Scientist: The target is the bacterial immunogenic protein MPT70: MDNTLRGTGPFTLFAPIDKAFERLPQETKDTLWANKSKLKQVLSYHVVKGKLTADDLKDGQQIQTLEGHKFTVRRDGGTIYIDKAVLKVSNIPCSNGELHVLEDVIMPPLAK

The starting binder is this nanobody: QVQLVQSGGGLVQAGGSLRLSCAASVRLAFLLSVGWYRQAPGKQRELVADIIAGLGTNYADSGKGRFTISRDNAKNTVYLQMNRLKPEDTAVYYCHADSLLEPDGEAWGQGTQVTVSS

The two are predicted to dock like this:
Amino acid sequence: MDNTLRGTGPFTLFAPIDKAFERLPQETKDTLWANKSKLKQVLSYHVVKGKLTADDLKDGQQIQTLEGHKFTVRRDGGTIYIDKAVLKVSNIPCSNGELHVLEDVIMPPLAK
Amino acid sequence: QVQLVQSGGGLVQAGGSLRLSCAASVRLAFLLSVGWYRQAPGKQRELVADIIAGLGTNYADSGKGRFTISRDNAKNTVYLQMNRLKPEDTAVYYCHADSLLEPDGEAWGQGTQVTVSS
Repeated sequence: MDNTLRGTGPFTLFAPIDKAFERLPQETKDTLWANKSKLKQVLSYHVVKGKLTADDLKDGQQIQTLEGHKFTVRRDGGTIYIDKAVLKVSNIPCSNGELHVLEDVIMPPLAK
Repeated sequence: QVQLVQSGGGLVQAGGSLRLSCAASVRLAFLLSVGWYRQAPGKQRELVADIIAGLGTNYADSGKGRFTISRDNAKNTVYLQMNRLKPEDTAVYYCHADSLLEPDGEAWGQGTQVTVSS
């Protein structure tokens, strides 16, 4: 992440529902609990600089996250996917940008 | 940059209760963690309680069973309810958060004195 992201909004958060964290494999949950740096990495993969509405999310688009890797948008009929996760609720405005709700936790790629 | 503004605190008799508040300048959903530390004179700053995104709440043993951390997402505010206070709970209490919006996203509140008299 570069310095222009500090102190400049807006941001878009793709927030998993609580059940999404519960469905993670137990080994993954244990790793995240033991390692706050890894948890921050995973959660930062859910944050994008800028205000992105559902209409801004184009099929096939790759979007850079605050974690550093990109996720891929897919549109199939009326459903939007962020990587493999369904976008359940979109366009929730907030003071720092935009909030969307995801069905699942998305995980950053391991390889760089 | 996240700002944390604390309120509450003060002087209370042993056995009494206080509620500390910490208002964040962003929605709590943008925080990896938010919670409370304390520092008594001559001691190191120690965790009291926090909420970690995706994982839930943690409590230090010193206040477990007496202290409750909670949040009000609509007000971007985190609370520490402290019951059955003891003189050893006397300290400066600090709100602390780690923001997802910055690589070094740590922020501290200004601190508030809690004094528990015998």

What is the site like?

Colleague: Target helices present Phe21, Trp33, Leu39, Lys40 and Leu43, strands add Phe11, Leu13 and Val47, and a loop carries Cys94 to Asn96. Numbering is sequential along each chain, not an antibody scheme. All structures and binding effects here are computed and would need confirming by experiment.

Scientist: Binder Phe30 rests against target Leu13, Cys94 and Asn96, and binder Pro103 has a backbone hydrogen bond with target Lys40. Would F30T/P103D make the binder better?

Colleague: Probably not; it looks far worse than the parent sequence, our best so far. No reliable binding arrangement emerges. Losing the aromatic ring may matter, but either mutation could be responsible.

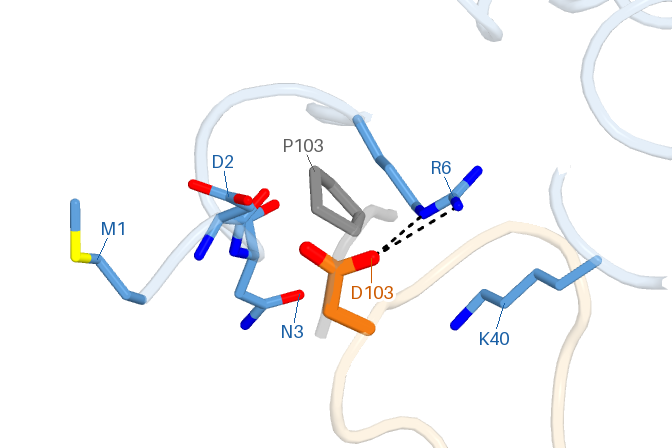
P103D near target Arg6 and Lys40, with the old side chain gray, the new one orange and target residues blue. Here and below, any dashes link polar atoms that lie close in one sampled model; the text goes by what most predictions agree on, which may be fewer bonds.

Scientist: In CDR3, Leu100 meets target Leu43 and Val47, and Leu101 meets target Phe11. With L100V/L101E, should we expect improvement?

Colleague: No, expect a decline. Valine keeps only target Leu43, glutamate hardly reaches Phe11, and binder Asp98 and Ser99 lose their bonds to target Lys40. Shortening one leucine and charging the other probably suits this hydrophobic patch poorly.

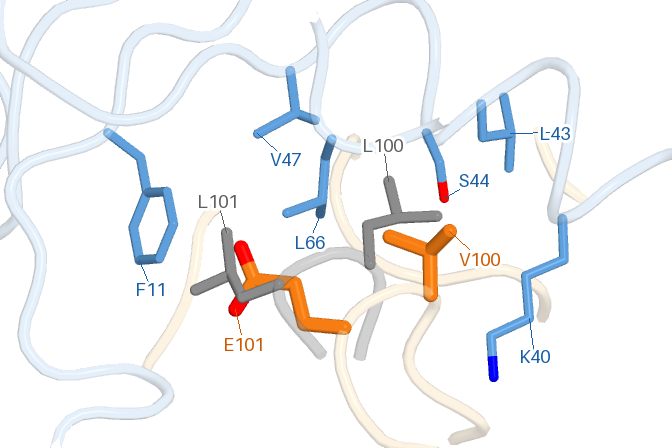
L100V/L101E near target Phe11, Leu43 and Val47.

Scientist: Binder Arg27 touches target Cys94 and has a backbone bond with Asn96; binder Ser99 has one with target Lys40. Is R27Y/S99R worse at binding than the parent sequence?

Colleague: Yes, it is predicted to be worse. Tyrosine moves to target Leu99, arginine finds no stable partner, and several contacts with target Lys40 disappear. New contacts elsewhere suggest the binder shifts.

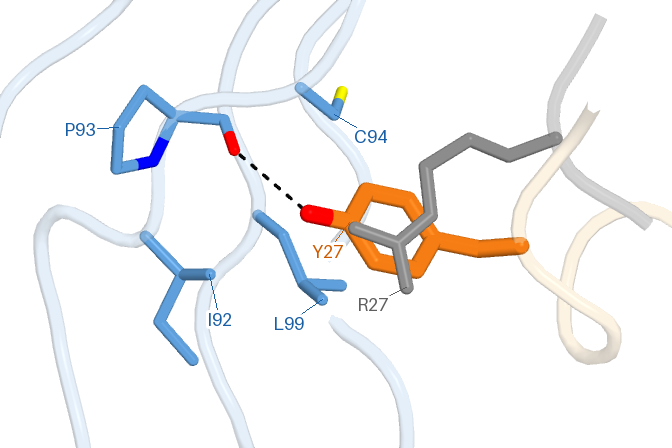
R27Y near target Cys94 and Leu99.

Scientist: Binder Leu55 lies against target Trp33 and Leu39. Changing it alongside Phe30, would F30L/L55T be a gain or a loss?

Colleague: A large predicted loss, with no dependable placement on the target. Both mutations reduce hydrophobic surface, a plausible cause.

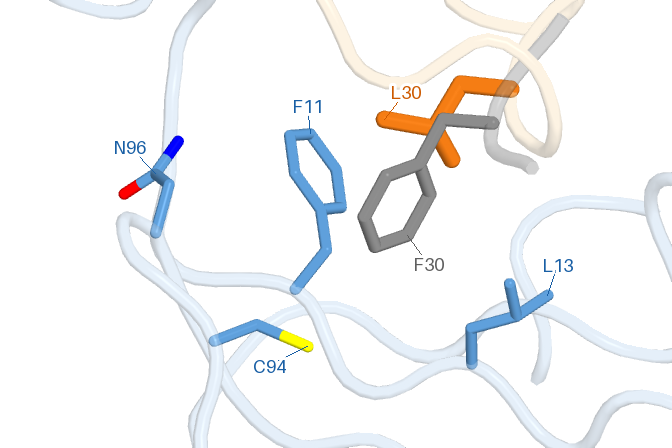
F30L near target Phe11, Leu13, Cys94 and Asn96.

Scientist: Binder Leu28 has no consistent target contact, unlike Leu55. Would L28F/L55G make the binder better?

Colleague: Probably not; it looks far worse, and the complex is uncertain. Glycine leaves no side chain to cover target Trp33, though the new phenylalanine could also disturb CDR1.

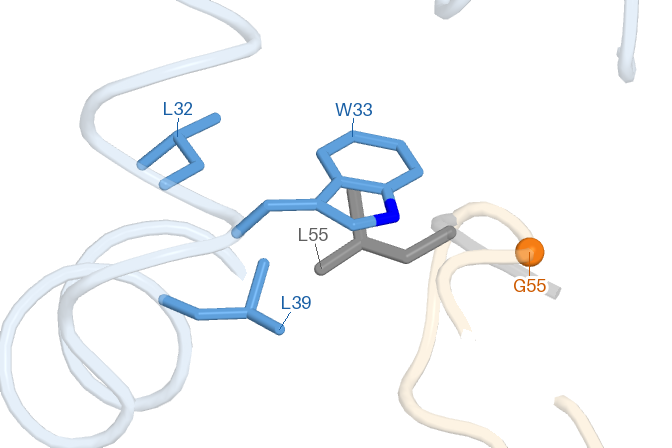
L55G near target Leu32, Trp33 and Leu39.

Scientist: Binder Leu32 sits against target Leu39 and Lys40, while binder Gly105 grazes that lysine. Should we expect L32D/G105E to help?

Colleague: No, expect a steep decline. Aspartate forms a salt bridge with target Lys40, but binder Asp98, Glu102 and Pro103 lose their bonds to it, and Glu105 finds no partner. The new charge may compete with the existing network.

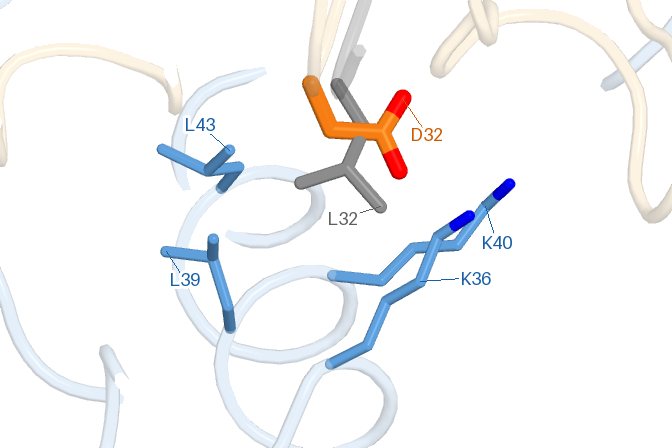
L32D near target Lys36, Leu39 and Lys40.

Scientist: Back to binder Leu100, on target Leu43 and Val47, and binder Pro103, on target Lys40. Is the L100M/P103K mutant worse than the parent sequence?

Colleague: Yes, it is modelled as worse. Both positions keep their contacts, and only binder Glu102's contact with target Arg6 goes, so the contacts explain little.

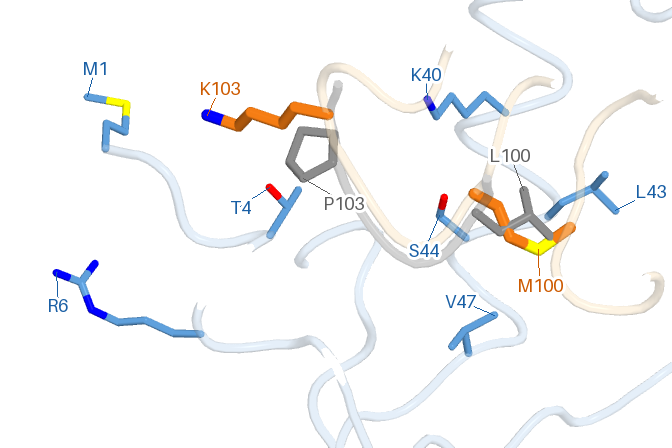
L100M/P103K near target Arg6, Lys40, Leu43 and Val47.

Scientist: Would F30I/P103I, replacing the ring on target Leu13 and the proline at target Lys40, be a gain or a loss?

Colleague: A large predicted loss, without a trustworthy bound structure. Hydrophobicity alone seems insufficient at one or both positions.

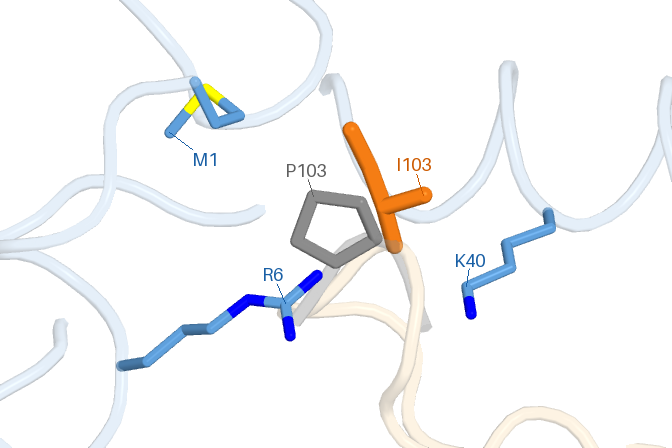
P103I, overlaid on the parent sequence's pose, near target Met1, Arg6 and Lys40.

Scientist: Binder Val34 makes no lasting contact, and Gly54 just brushes target Phe21. Would V34I/G54P make the binder better?

Colleague: Probably not; it looks unchanged. Proline settles against target Phe21 and Leu39, while isoleucine adds no contact. Binder Glu102 leaves target Arg6, perhaps offsetting the extra packing.

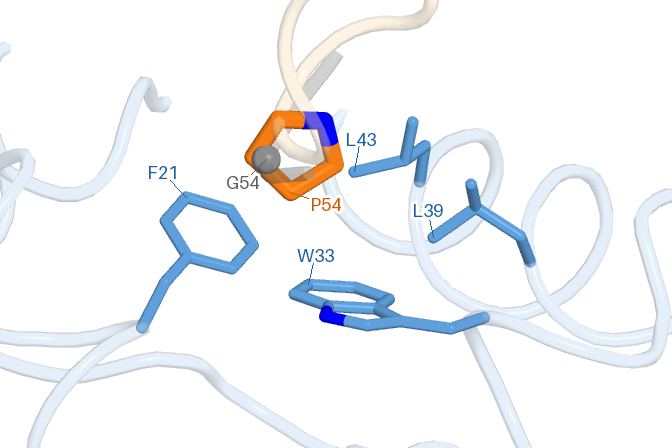
G54P near target Phe21 and Leu39.

Scientist: Binder Ala53 scarcely reaches target Leu39 and Leu43. If we introduce A53F, should we expect improvement?

Colleague: No, expect no meaningful change, so the parent sequence stays. The ring meets target Phe21 and Leu43, while the target Arg6 contact again disappears. It apparently fits without net benefit.

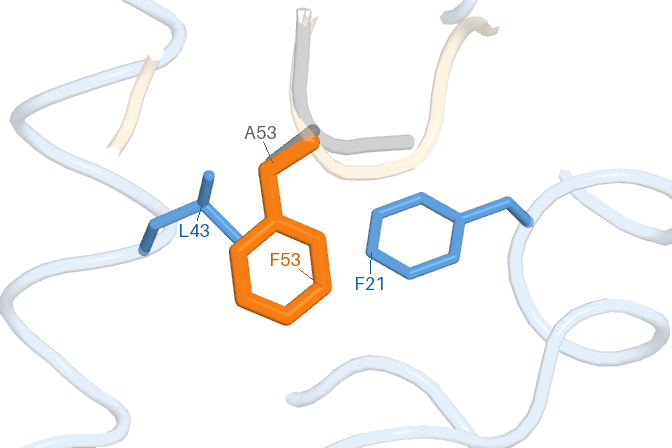
A53F near target Phe21 and Leu43.

Scientist: Binder Leu55 covers target Trp33 and Leu39, and binder Asp104 skims target Arg6. Is L55K/D104Q worse at binding than the parent sequence?

Colleague: No, it is predicted to be better, and becomes the parent sequence. Lysine keeps target Trp33, plausibly through its long aliphatic stem, while glutamine has no stable contact. Binder Leu100 gains target Lys40 as binder Asn58 leaves target Trp33. Neither mutation can be credited alone.

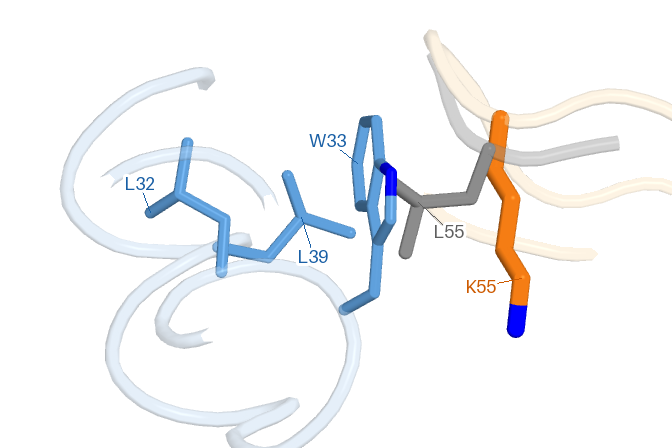
L55K near target Leu32, Trp33 and Leu39.

Scientist: Binder Ala53 and Gly54 now lightly touch the target patch around Trp33. Would A53W/G54I be a gain or a loss?

Colleague: A large predicted loss. Yet tryptophan reaches target Leu43, and isoleucine reaches Phe21, Trp33 and Leu39. These contacts don't explain the result; two bulky neighbours might strain CDR2.

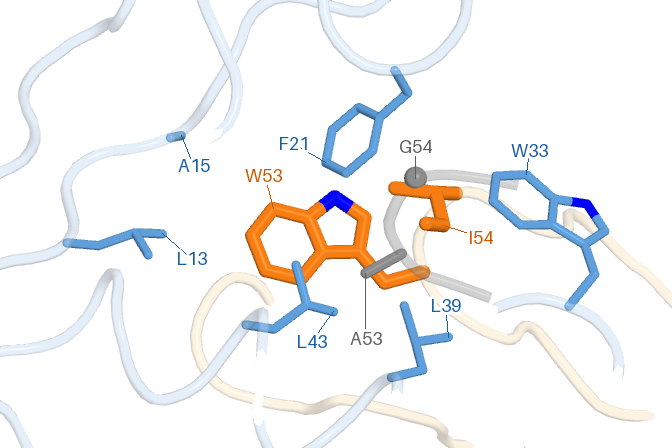
A53W/G54I near target Phe21, Trp33, Leu39 and Leu43.

Scientist: Binder Phe30 now lies on target Phe11 and Leu13. Would F30M make the binder better?

Colleague: Probably not; it looks far worse. Methionine keeps only target Leu13, and CDR3's backbone bonds to target Lys40 vanish. This lone mutation suggests the ring helps seat the whole interface.

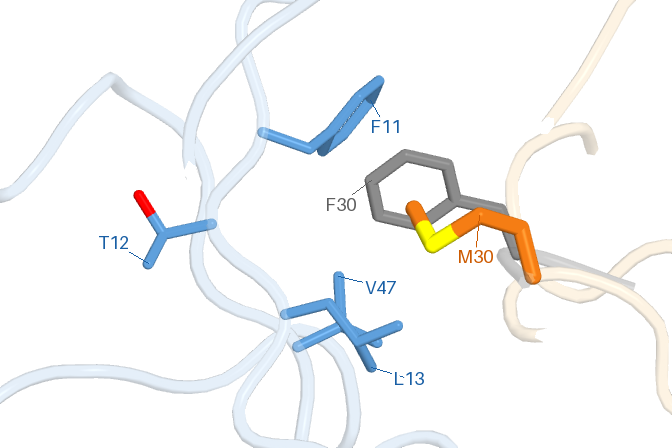
F30M near target Phe11 and Leu13.

Scientist: Binder Leu32 contacts target Lys36, Leu39 and Lys40, and binder Asp98 pairs with Lys40's charge. Should we expect improvement from L32F/D98S?

Colleague: No, expect a sharp decline. Phenylalanine trades target Lys36 for Leu43, serine gives up the salt bridge, and binder Leu100 and Glu102 also release target Lys40. Disrupting that cluster is the likely cost.

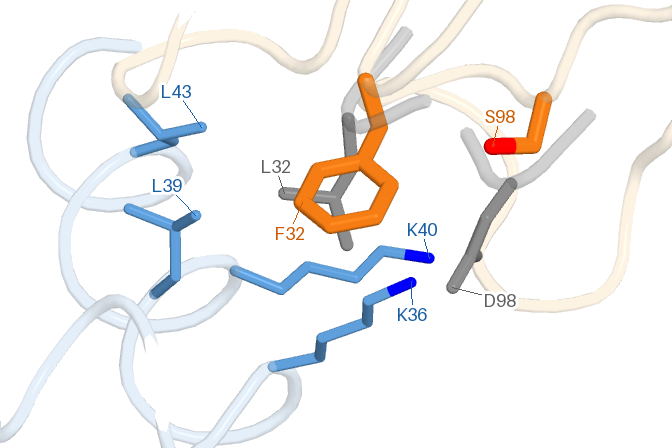
L32F/D98S near target Lys36, Leu39, Lys40 and Leu43.

Scientist: Binder Ala53 grazes the target helices, and Ser99 has its backbone bond with target Lys40. Is the A53W/S99E mutant worse than the parent sequence?

Colleague: Yes, it is predicted to be far worse, with no convincing docked structure. Tryptophan may be too large here, though the glutamate could also be responsible.

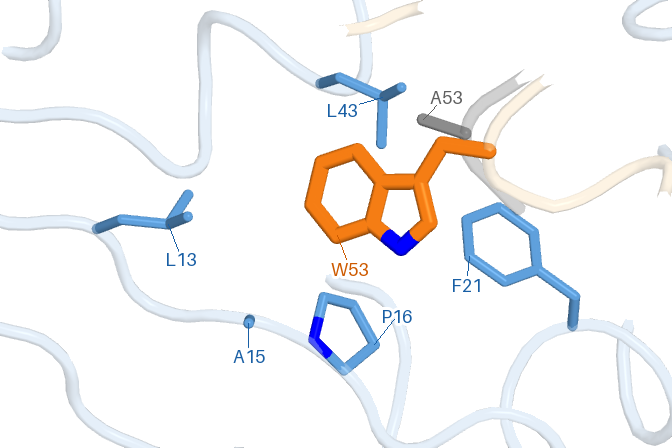
A53W near target Leu13, Phe21 and Leu43.

Scientist: Binder Gly54 makes only glancing contact with target Phe21 and Trp33. Would G54Y be a gain or a loss?

Colleague: A predicted gain, carried into the parent sequence. Tyrosine nestles among target Pro16, Asp18, Phe21, Trp33 and Leu43 and hydrogen-bonds to Pro16's backbone. Binder Lys55 also bonds to target Trp33's backbone. The ring probably fills a hydrophobic hollow while its hydroxyl finds a polar partner.

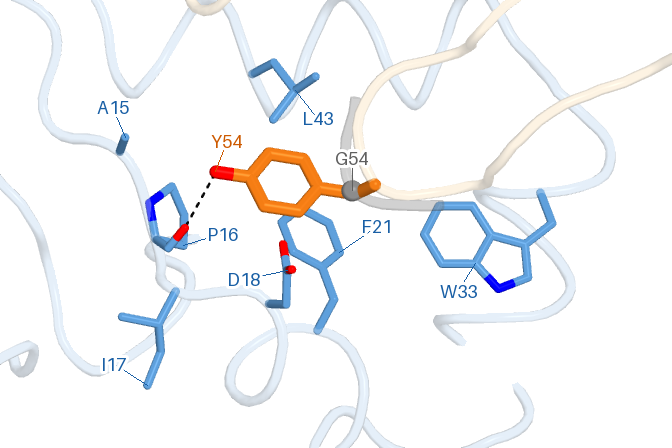
G54Y near target Pro16, Asp18, Phe21, Trp33 and Leu43.

Scientist: Binder Arg27 now touches target Cys94 and bonds to Pro93's backbone; binder Ser33 hydrogen-bonds to target Lys36. Would R27S/S33T make the binder better?

Colleague: Probably, yes, and both mutations join the parent sequence. Serine keeps target Cys94 and makes backbone hydrogen bonds with Ser95 and Asn96, while binder Asn76 also bonds to target Ser95. Binder Thr33 and Leu32 largely release target Lys36. A closer fit to the target loop may outweigh that, though neither mutation is isolated.

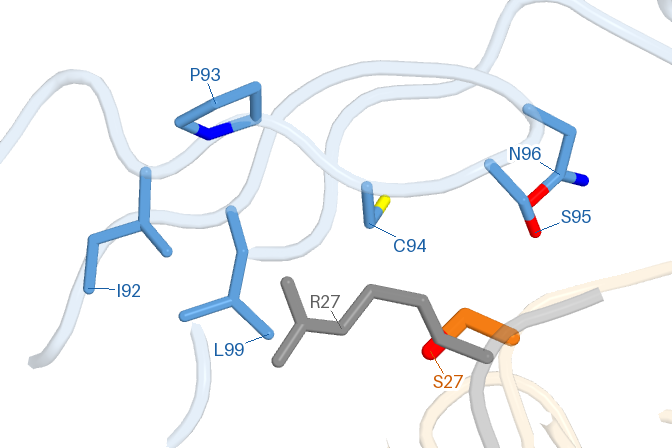
R27S near target Pro93, Cys94, Ser95 and Asn96.

Scientist: Binder Ala29 brushes target Leu13 and Leu99, and binder Glu102 has a backbone bond with target Lys40. With A29Y/E102N, should we expect improvement?

Colleague: No, expect no meaningful change, and neither is kept. Tyrosine engages both leucines and asparagine preserves the bond, but binder Leu100 leaves target Val47, possibly cancelling any benefit.

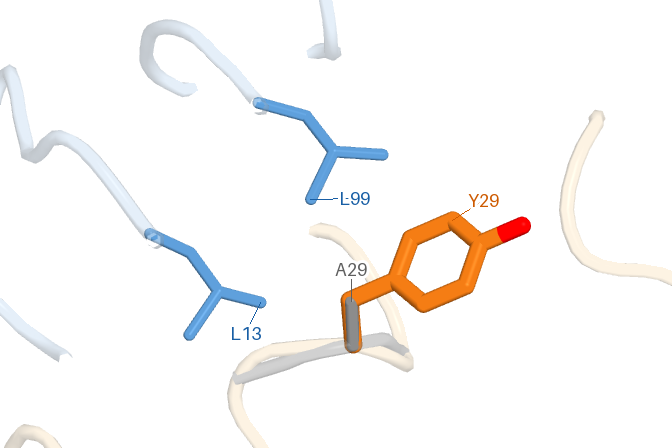
A29Y near target Leu13 and Leu99.

Scientist: Which design is best overall?

Colleague: R27S/S33T/G54Y/L55K/D104Q has a confidently modelled interface and is predicted to be far better than the start: QVQLVQSGGGLVQAGGSLRLSCAASVSLAFLLTVGWYRQAPGKQRELVADIIAYKGTNYADSGKGRFTISRDNAKNTVYLQMNRLKPEDTAVYYCHADSLLEPQGEAWGQGTQVTVSS

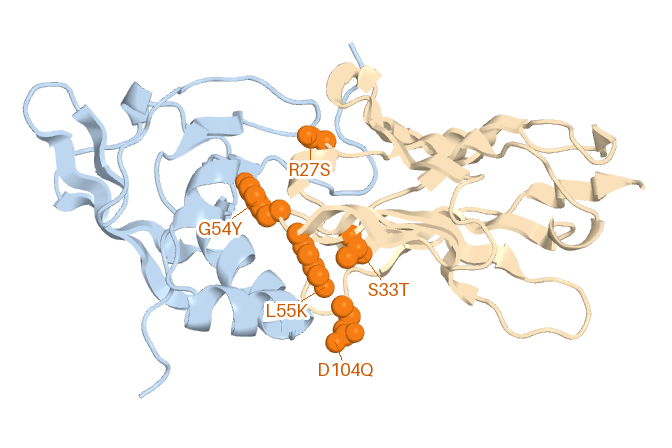
The final complex, with the target pale blue, the binder pale orange and side chains that differ from the start as orange spheres.

Scientist: So what does this target want from a binder?

Colleague: The predictions favor two aromatic anchors: binder Phe30 on the target strands and loop, and binder Tyr54 among target Pro16, Phe21 and Trp33. They favor surrounding target Lys40 with the binder's Leu32, acidic Asp98 and backbone hydrogen bonds involving positions 99, 102 and 103, while binder Leu100 and Leu101 cover hydrophobic surface. A long side chain at binder position 55 and a small polar one at 27 also look suitable, although that evidence comes from paired mutations.

They argue against replacing binder Phe30, and against combinations that put tryptophan at 53, shorten 55, charge 99 or loosen the hold on target Lys40. Extra packing alone does not ensure better predicted binding.